The target is a tetratricopeptide repeat protein from the Terrabacteria group.

Target sequence: MTDAYDLYQQGREHLKRGMAAQATVALEKAKRLEPDKASIREALGIAYFRIQRWSEAEAEFRVVLELSPTDDYAHYALGRTLEKLGRDAEANGHYKLASSMSPSTERYADRIMDLEPPEPDGSNPT

Starting minibinder sequence: SDEELKARFKREFREYAGRDPSEEDLARLVAIHHAYVELMGPNADEKRADDFTLQFIRKIVAE

Predicted starting complex, target first:
Amino acid sequence: MTDAYDLYQQGREHLKRGMAAQATVALEKAKRLEPDKASIREALGIAYFRIQRWSEAEAEFRVVLELSPTDDYAHYALGRTLEKLGRDAEANGHYKLASSMSPSTERYADRIMDLEPPEPDGSNPT
Amino acid sequence: SDEELKARFKREFREYAGRDPSEEDLARLVAIHHAYVELMGPNADEKRADDFTLQFIRKIVAE
């Protein structure tokens, strides 16, 4: 008998062993059994990120944030994913929020980008 | 203003936890509120920002 928890644990073990594609198979099965379990959705998002399925990773991390809006790791992971999708300003917002929630987690702040607005055309020194 | 936010979050924290927040926790709450409003951009509204901050108060207390 295989239930959602067993499938989730299989997926996590695959992730530990660098077998992210195999992790998605187990975790998609777990998701079918318990679609609103944040831990399953987070693991699936990580697995999709590792196999460079950025849009799928984004979708899973957004569900994690619907279920647990104050999950600082999920904000960070979504930021990483959005950066891969070229959405740097939005990624930066999630990094800043993650860093504000957990200031001692240095990697959150380390990802914050210095995004400057475009300079006005022909501007003199001001 | 930040002073108005601090006063409000201190009251909300006290009502929930039965004690005052530390200055560190209070600063976290203000910073989180500002970061959330910035992230929401044009979709920001005070109720959603307050609801988010209240969820974080519960997280701090559970720590």
């Amino acid at each position: 008998m295989t239930d959602a928890y067993d499938l989730y644990q299989q997926g996590r073990e695959h992730l530990k062993r660098g077998m992210a594609a195999q992790a998605t198979v187990a975790l998609e099965k777990a998701k079918r059994l318990e679609p609103d379990k944040a831990s399953i959705r987070e693991a699936l998002g990580i697995a999709y990120f590792r196999i460079q399925r950025w849009s799928e990773a984004e979708a899973e991390f957004r569900v994690v944030l619907e279920l647990s809006p104050t999950d600082d790791y999920a904000h960070y992971a979504l930021g990483r994913t959005l950066e891969k999708l070229g959405r740097d300003a939005e990624a930066n917002g999630h990094y800043k929020l993650a860093s504000s929630m957990s200031p001692s987690t240095e990697r959150y702040a380390d990802r914050i980008m210095d995004l400057e607005p475009p300079e006005p055309d022909g501007s003199n020194p001001t | 203003s930040d002073e108005e936010l601090k006063a409000r979050f201190k009251r909300e924290f006290r009502e929930y936890a039965g004690r005052d927040p530390s200055e560190e926790d209070l600063a976290r709450l203000v910073a989180i509120h500002h970061a959330y409003v910035e992230l929401m951009g044009p979709n920001a509204d005070e109720k959603r920002a307050d609801d988010f901050t209240l969820q974080f108060i519960r997280k701090i207390v559970a720590e």

All structures and binding effects described here come from computation, not from measurement.

## Variant 1: positions 35, 39 and 59

What happens when the binder takes Ala35Lys, Leu39Lys and Lys59Arg together? On its second helix, Ala35 rests on target Leu97, and Leu39 on target Gly93 and His94. On its third, Lys59 hydrogen-bonds to the target's Thr70 backbone and forms a salt bridge with Asp72.

Result: The variant is predicted to bind far worse, and the starting sequence remains the working design. No reliable bound arrangement emerges. Putting charges at two nonpolar contacts may be the cause, but the changes cannot be judged separately.

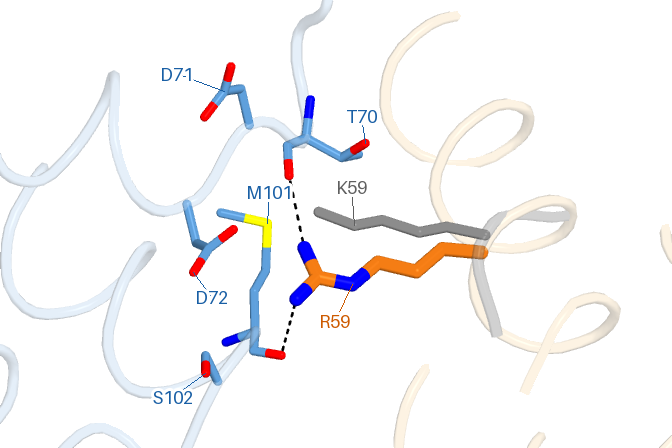
Lys59Arg near target Thr70, Asp72 and Met101, with the old side chain gray, the new one orange and target residues blue. Throughout, dashed lines are the polar contacts of just the one model drawn; a bond that most other predictions lack is treated as absent in the text.

## Variant 2: position 38

How does Glu38Ile fare? Glu38, on the binder's second helix, forms a salt bridge with target Lys96.

Result: The change is expected to hurt and is dropped. Isoleucine makes no lasting contact with the target, so the charge pair is apparently lost with nothing to replace it.

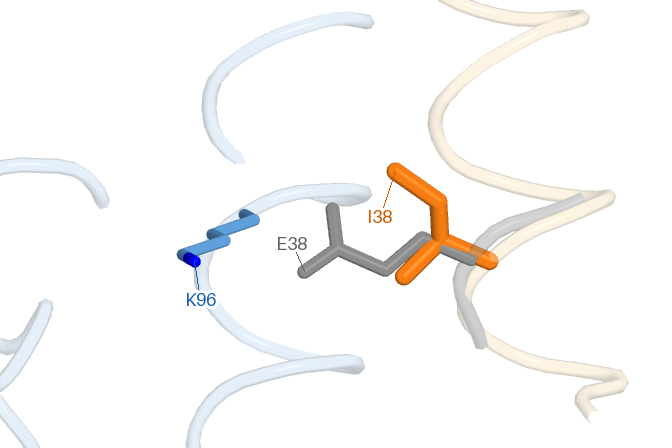
Glu38Ile beside target Lys96.

## Variant 3: position 12

Does Glu12Trp matter? Glu12 lies on the binder's first helix and has no stable contact with the target.

Result: Predicted binding is about the same, and Glu12 stays. Tryptophan also fails to engage the target, probably because it is too far away.

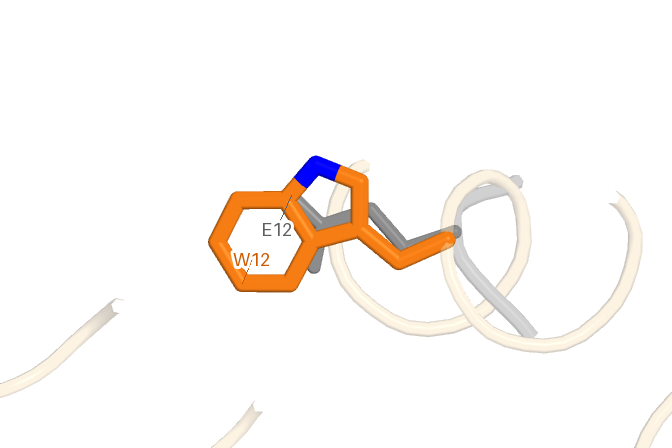
Glu12Trp, with no target residue close enough to show.

## Variant 4: position 39

What does Leu39Val do on its own? The binder's leucine lies against Gly93 and His94 on a target helix.

Result: The calculation strongly disfavors it, so Leu39 is retained. Valine touches Gly93 but no longer His94. Glycine's lack of a side chain leaves room on the target surface, and leucine probably has the reach to fill it where valine falls short.

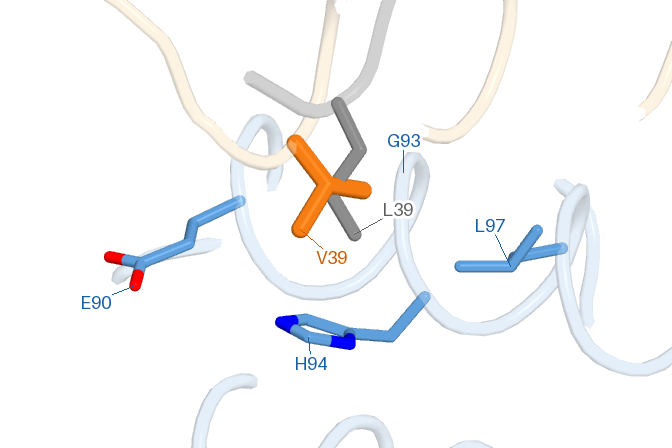
Leu39Val near target Glu90, Gly93, His94 and Leu97.

## Variant 5: position 10

What follows from Lys10Ala? This lysine on the binder's first helix makes no persistent target contact.

Result: The calculation is essentially indifferent, and the working design stands. Alanine makes no contact either, suggesting that this side chain contributes little to the interface.

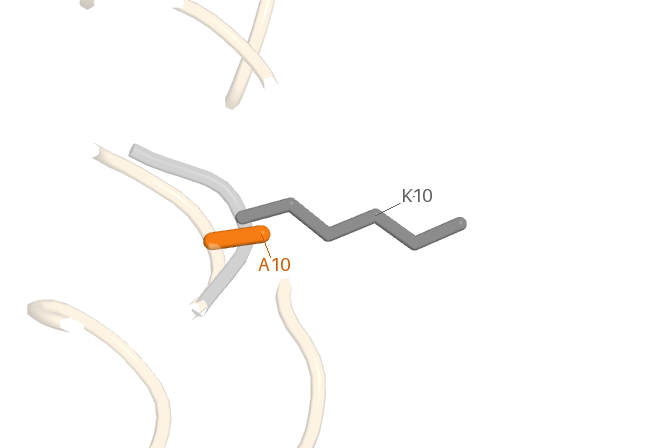
Lys10Ala, with no target residue in range.

## Variant 6: position 31

How does the design respond to Ala31Arg? Ala31, on the binder's second helix, only grazes target Ser100.

Result: The change is expected neither to help nor to hurt, and is not kept. Arginine also just brushes Ser100. The position seems to lie at the rim, with room for a long side chain but little for it to gain.

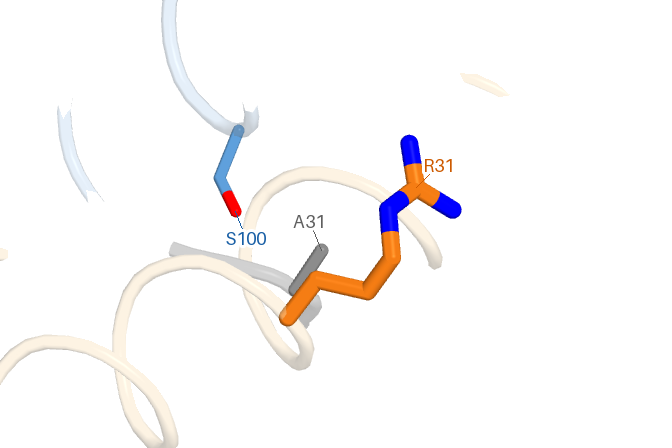
Ala31Arg beside target Ser100.

## Variant 7: position 52

What is the effect of Phe52His? From the binder's third helix, Phe52 presses against the target's loop residues Pro69 and Thr70, as well as Leu97.

Result: Histidine is predicted to impair binding, so Phe52 stays. It makes only glancing contact with target Pro69, Leu97 and Met101. The smaller, more polar ring likely fills this largely nonpolar site less well.

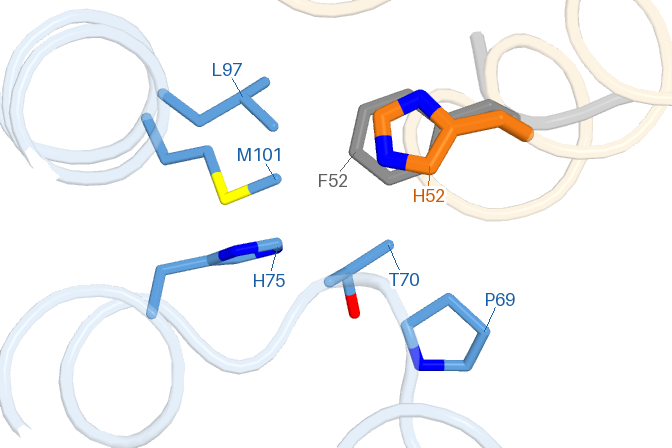
Phe52His among target Pro69, Thr70, His75, Leu97 and Met101.

## Variant 8: positions 38, 39 and 56

How do Glu38Trp, Leu39Glu and Phe56His fare together? Binder Glu38 pairs with target Lys96, and Leu39 covers target Gly93 and His94. Phe56, on the binder's third helix, lies against target Thr70 and Met101.

Result: The combination is expected to hurt greatly and is discarded. The model finds no dependable way to place the binder. Removing a salt bridge while making two hydrophobic contacts polar could explain this, though no single change can be blamed.

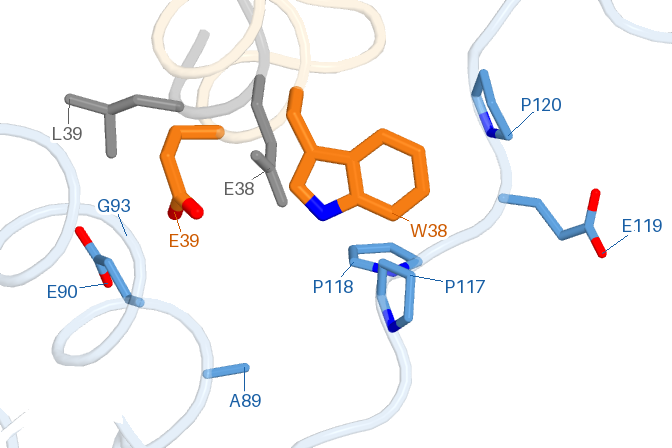
Glu38Trp and Leu39Glu near target Ala89, Glu90, Gly93 and the stretch from Pro117 to Pro120.

## Variant 9: positions 32, 38 and 55

What comes of combining Ile32Pro, Glu38Leu and Gln55Asn? Ile32, on the binder's second helix, contacts target Ser100 and Met101, while Glu38 pairs with target Lys96. Gln55, on the third helix, rests on target Pro69.

Result: This variant is predicted to bind better and becomes the working design, with all three changes. Pro32 still meets Ser100 and Met101, Leu38 has no stable partner, and Asn55 only skims target Pro69 and Thr70. Binder Arg28 also loses its hydrogen bond to the target's Met101 backbone. These contacts do not explain the gain, and no one change can be credited.

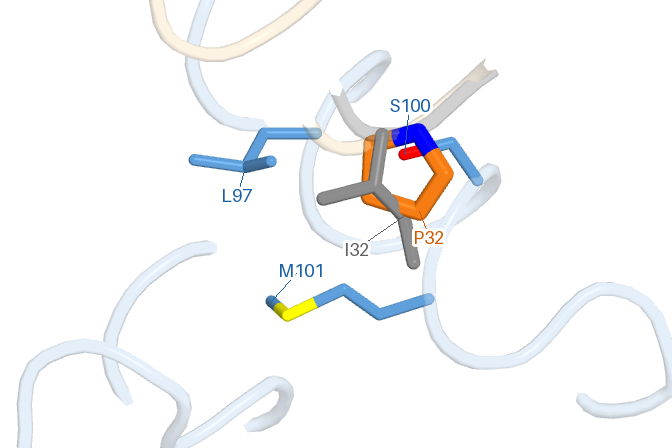
Ile32Pro near target Leu97, Ser100 and Met101.

## Variant 10: position 38

What does Leu38Glu do in this background? The binder's Leu38 has no lasting hold on the target.

Result: The calculation favors the change, and it joins the working design. Glu38 restores the salt bridge with target Lys96. Together with variant 2, this suggests that the site prefers a negative charge to a hydrophobic group, and that variant 9 gained despite its leucine.

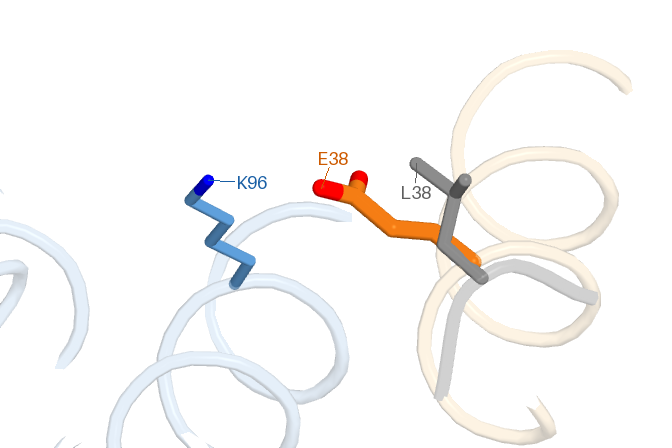
Leu38Glu beside target Lys96.

## Variant 11: position 35

How does Ala35Phe affect the design? The binder's small alanine sits against target Leu97.

Result: Phenylalanine is expected to hurt, and Ala35 is kept. The ring touches target Lys96, Leu97 and Ser100, but binder Glu38 loses its salt bridge with Lys96. The added bulk may crowd that pair apart, costing more than the wider contact provides.

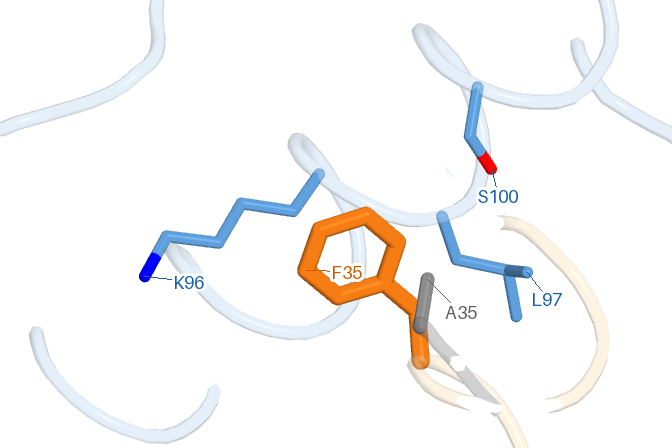
Ala35Phe against target Lys96, Leu97 and Ser100.

## Variant 12: position 40

Does Met40Lys make a difference? Met40 follows Leu39 on the binder's second helix and has no regular contact with the target.

Result: Predicted binding hardly moves, so Met40 remains. Lysine finds no partner either. Neighboring residues in a helix point in different directions, which may be why this position accepts a charge.

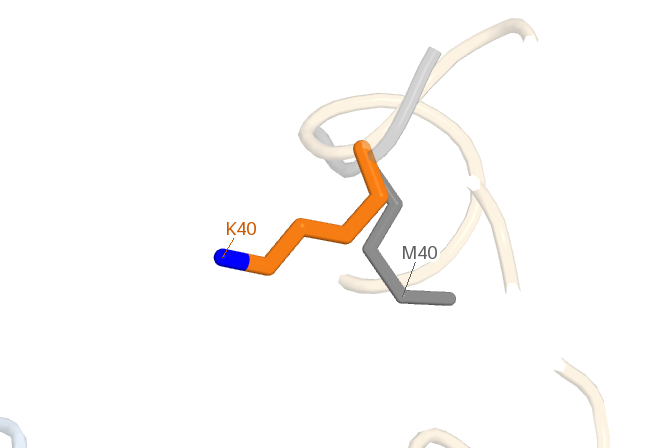
Met40Lys, with no target residue near enough to draw.

## Variant 13: position 32

What happens with Pro32Thr? The binder's proline lies against target Ser100 and Met101.

Result: Threonine is predicted to improve binding and enters the working design. It hydrogen-bonds to Ser100 while staying against Met101. Binder Arg28 regains its bond to the Met101 backbone and now touches target Pro103, and binder Lys59 settles against target Thr70. With both a hydroxyl and a methyl group, threonine seems well matched to a serine beside a methionine. Removing proline may also steady the helix.

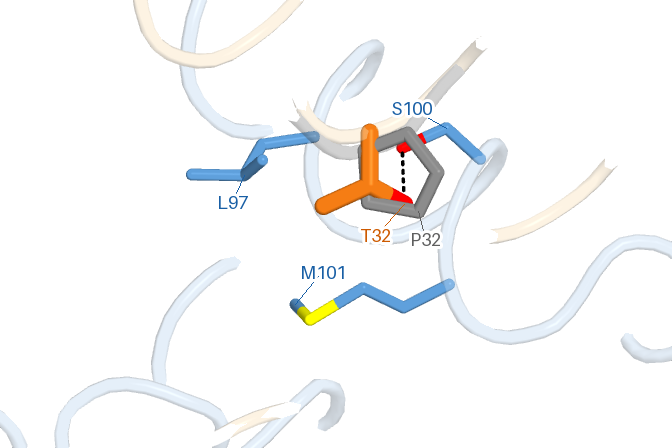
Pro32Thr near target Leu97, Ser100 and Met101.

## Variant 14: position 56

What is the consequence of Phe56Val? The binder's phenylalanine spans target Thr70 and Met101.

Result: The variant is predicted to bind worse and is set aside. Valine scarcely reaches either residue, and a new contact between binder Ala35 and target Lys96 does not compensate. Bridging the target's loop and helix here probably takes a large side chain.

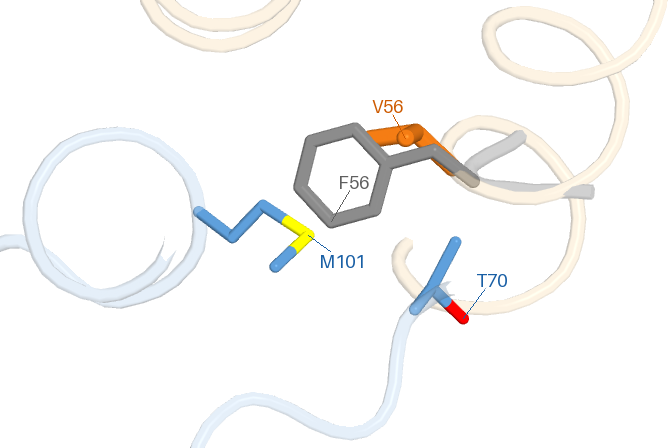
Phe56Val near target Thr70 and Met101.

## Variant 15: position 28

How does Arg28Ile fare? Arg28, on the binder's second helix, hydrogen-bonds to the target's Met101 backbone and lies against Pro103.

Result: The calculation disfavors isoleucine, so Arg28 stays. Ile28 keeps the Pro103 contact, but its side chain cannot donate a hydrogen bond. That loss likely outweighs a new bond from binder Thr32 to the target's Ser100 backbone.

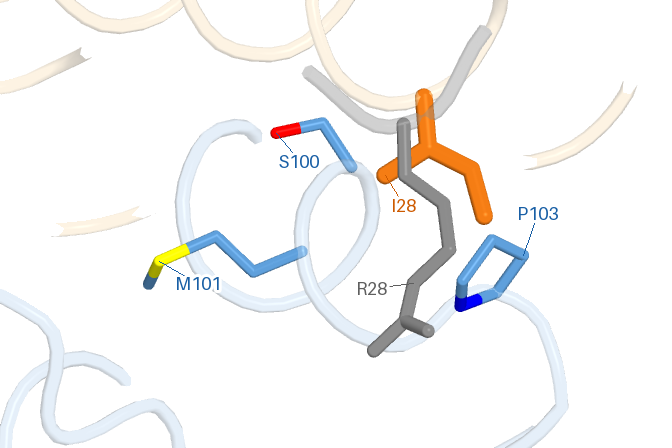
Arg28Ile near target Ser100, Met101 and Pro103.

## Variant 16: position 28

What about Arg28Tyr? It replaces the same binder arginine, which contacts the target's Met101 backbone and Pro103.

Result: Tyrosine is predicted to impair binding severely and is not adopted. It touches Pro103 but misses the backbone bond, and binder Lys59 no longer packs against target Thr70. Both replacements suggest that arginine's long, flexible donor suits this spot. The rigid ring may also shift the binder, though the contacts do not fully explain the larger penalty.

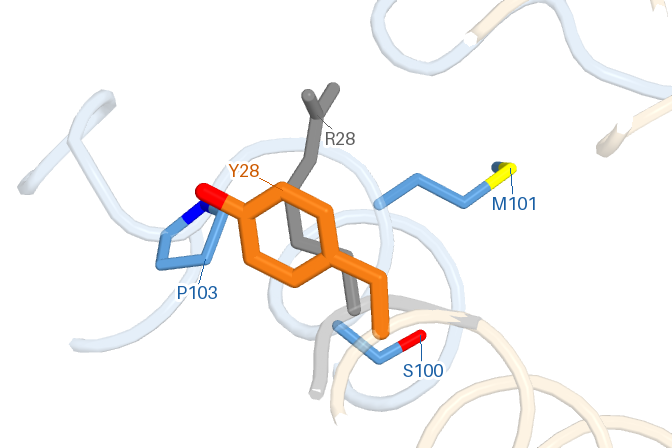
Arg28Tyr near target Ser100, Met101 and Pro103.

## Variant 17: position 52

What does Phe52Tyr do? In the working design, binder Phe52 nestles among target Pro69, Thr70, Leu97 and Met101.

Result: The variant is predicted to bind about equally well, and Phe52 is retained. Tyrosine preserves the packing and adds hydrogen bonds to target His75 and the Pro69 backbone, while binder Ala35 gains contact with target Lys96. The new bonds may merely repay the cost of taking the hydroxyl out of water. Given the histidine result, a six-membered ring seems to be what matters.

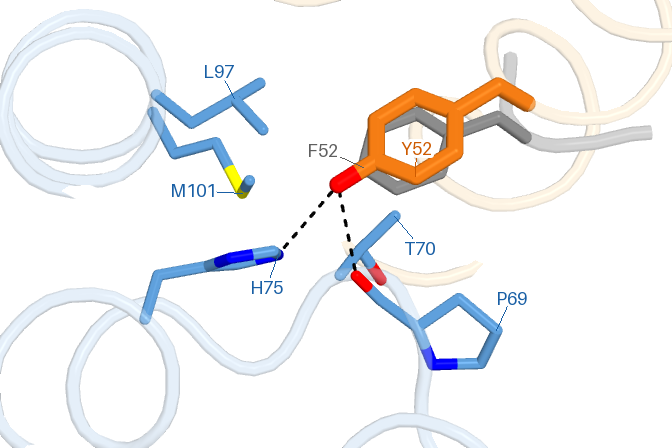
Phe52Tyr among target Pro69, Thr70, His75, Leu97 and Met101.

## Variant 18: position 36

How does the design take Tyr36Trp? Tyr36, on the binder's second helix, rests against target Leu97.

Result: No clear effect on binding is expected, and Tyr36 stays. Tryptophan also lies on Leu97, and binder Thr32 gains hydrogen bonds to the target backbone at Ser100 and Met101. Either ring appears to cover the leucine adequately, and the extra bonds bring no evident advantage.

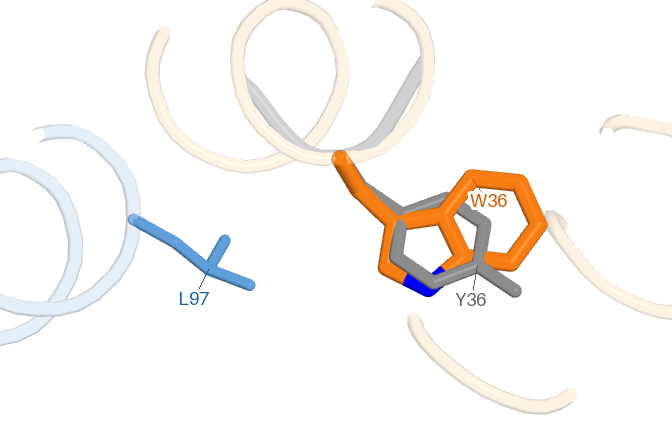
Tyr36Trp against target Leu97.

## The final design

The best design is variant 13, which differs from the start by Ile32Thr and Gln55Asn. It is predicted to bind far better than the starting design, and its interface is modelled with confidence.

Final sequence: SDEELKARFKREFREYAGRDPSEEDLARLVATHHAYVELMGPNADEKRADDFTLNFIRKIVAE

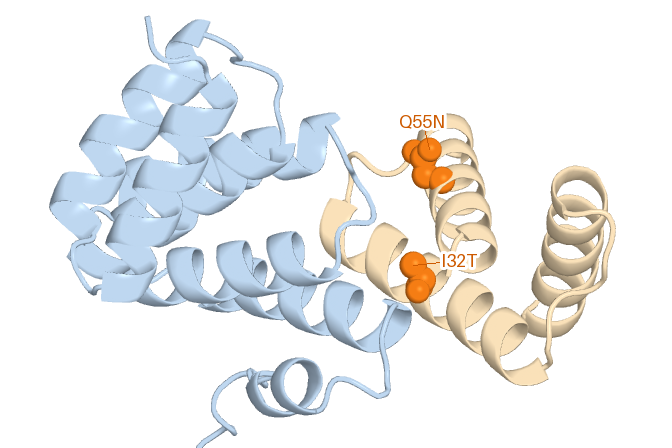
The final complex, with the target pale blue, the binder pale orange and the side chains that differ from the start as orange spheres.

## What this target wants

The predictions favor a hydrophobic core supplied by the binder's second and third helices. Leucine at binder position 39 covers target Gly93 and His94, while alanine at 35 and tyrosine or tryptophan at 36 meet target Leu97. Phenylalanine or tyrosine at 52 and phenylalanine at 56 bridge the target's Pro69–Thr70 loop and the helix bearing Leu97 and Met101.

Around this core, they favor specific polar partners: binder Arg28 for the target's Met101 backbone, Thr32 for target Ser100, and Glu38 for target Lys96. Binder Lys59 engages target Thr70 and Asp72, although it is never changed alone. The contribution of binder Asn55 is likewise unresolved.

The calculations argue against shrinking binder positions 39, 52 or 56, placing a bulky ring at 35, or trading Arg28 or Glu38 for the uncharged residues tried. Combinations that put charges into the core fare very poorly. The changes tried at binder positions 10, 12, 31 and 40 make little predicted difference, and added contacts help only sometimes, so check what each one displaces.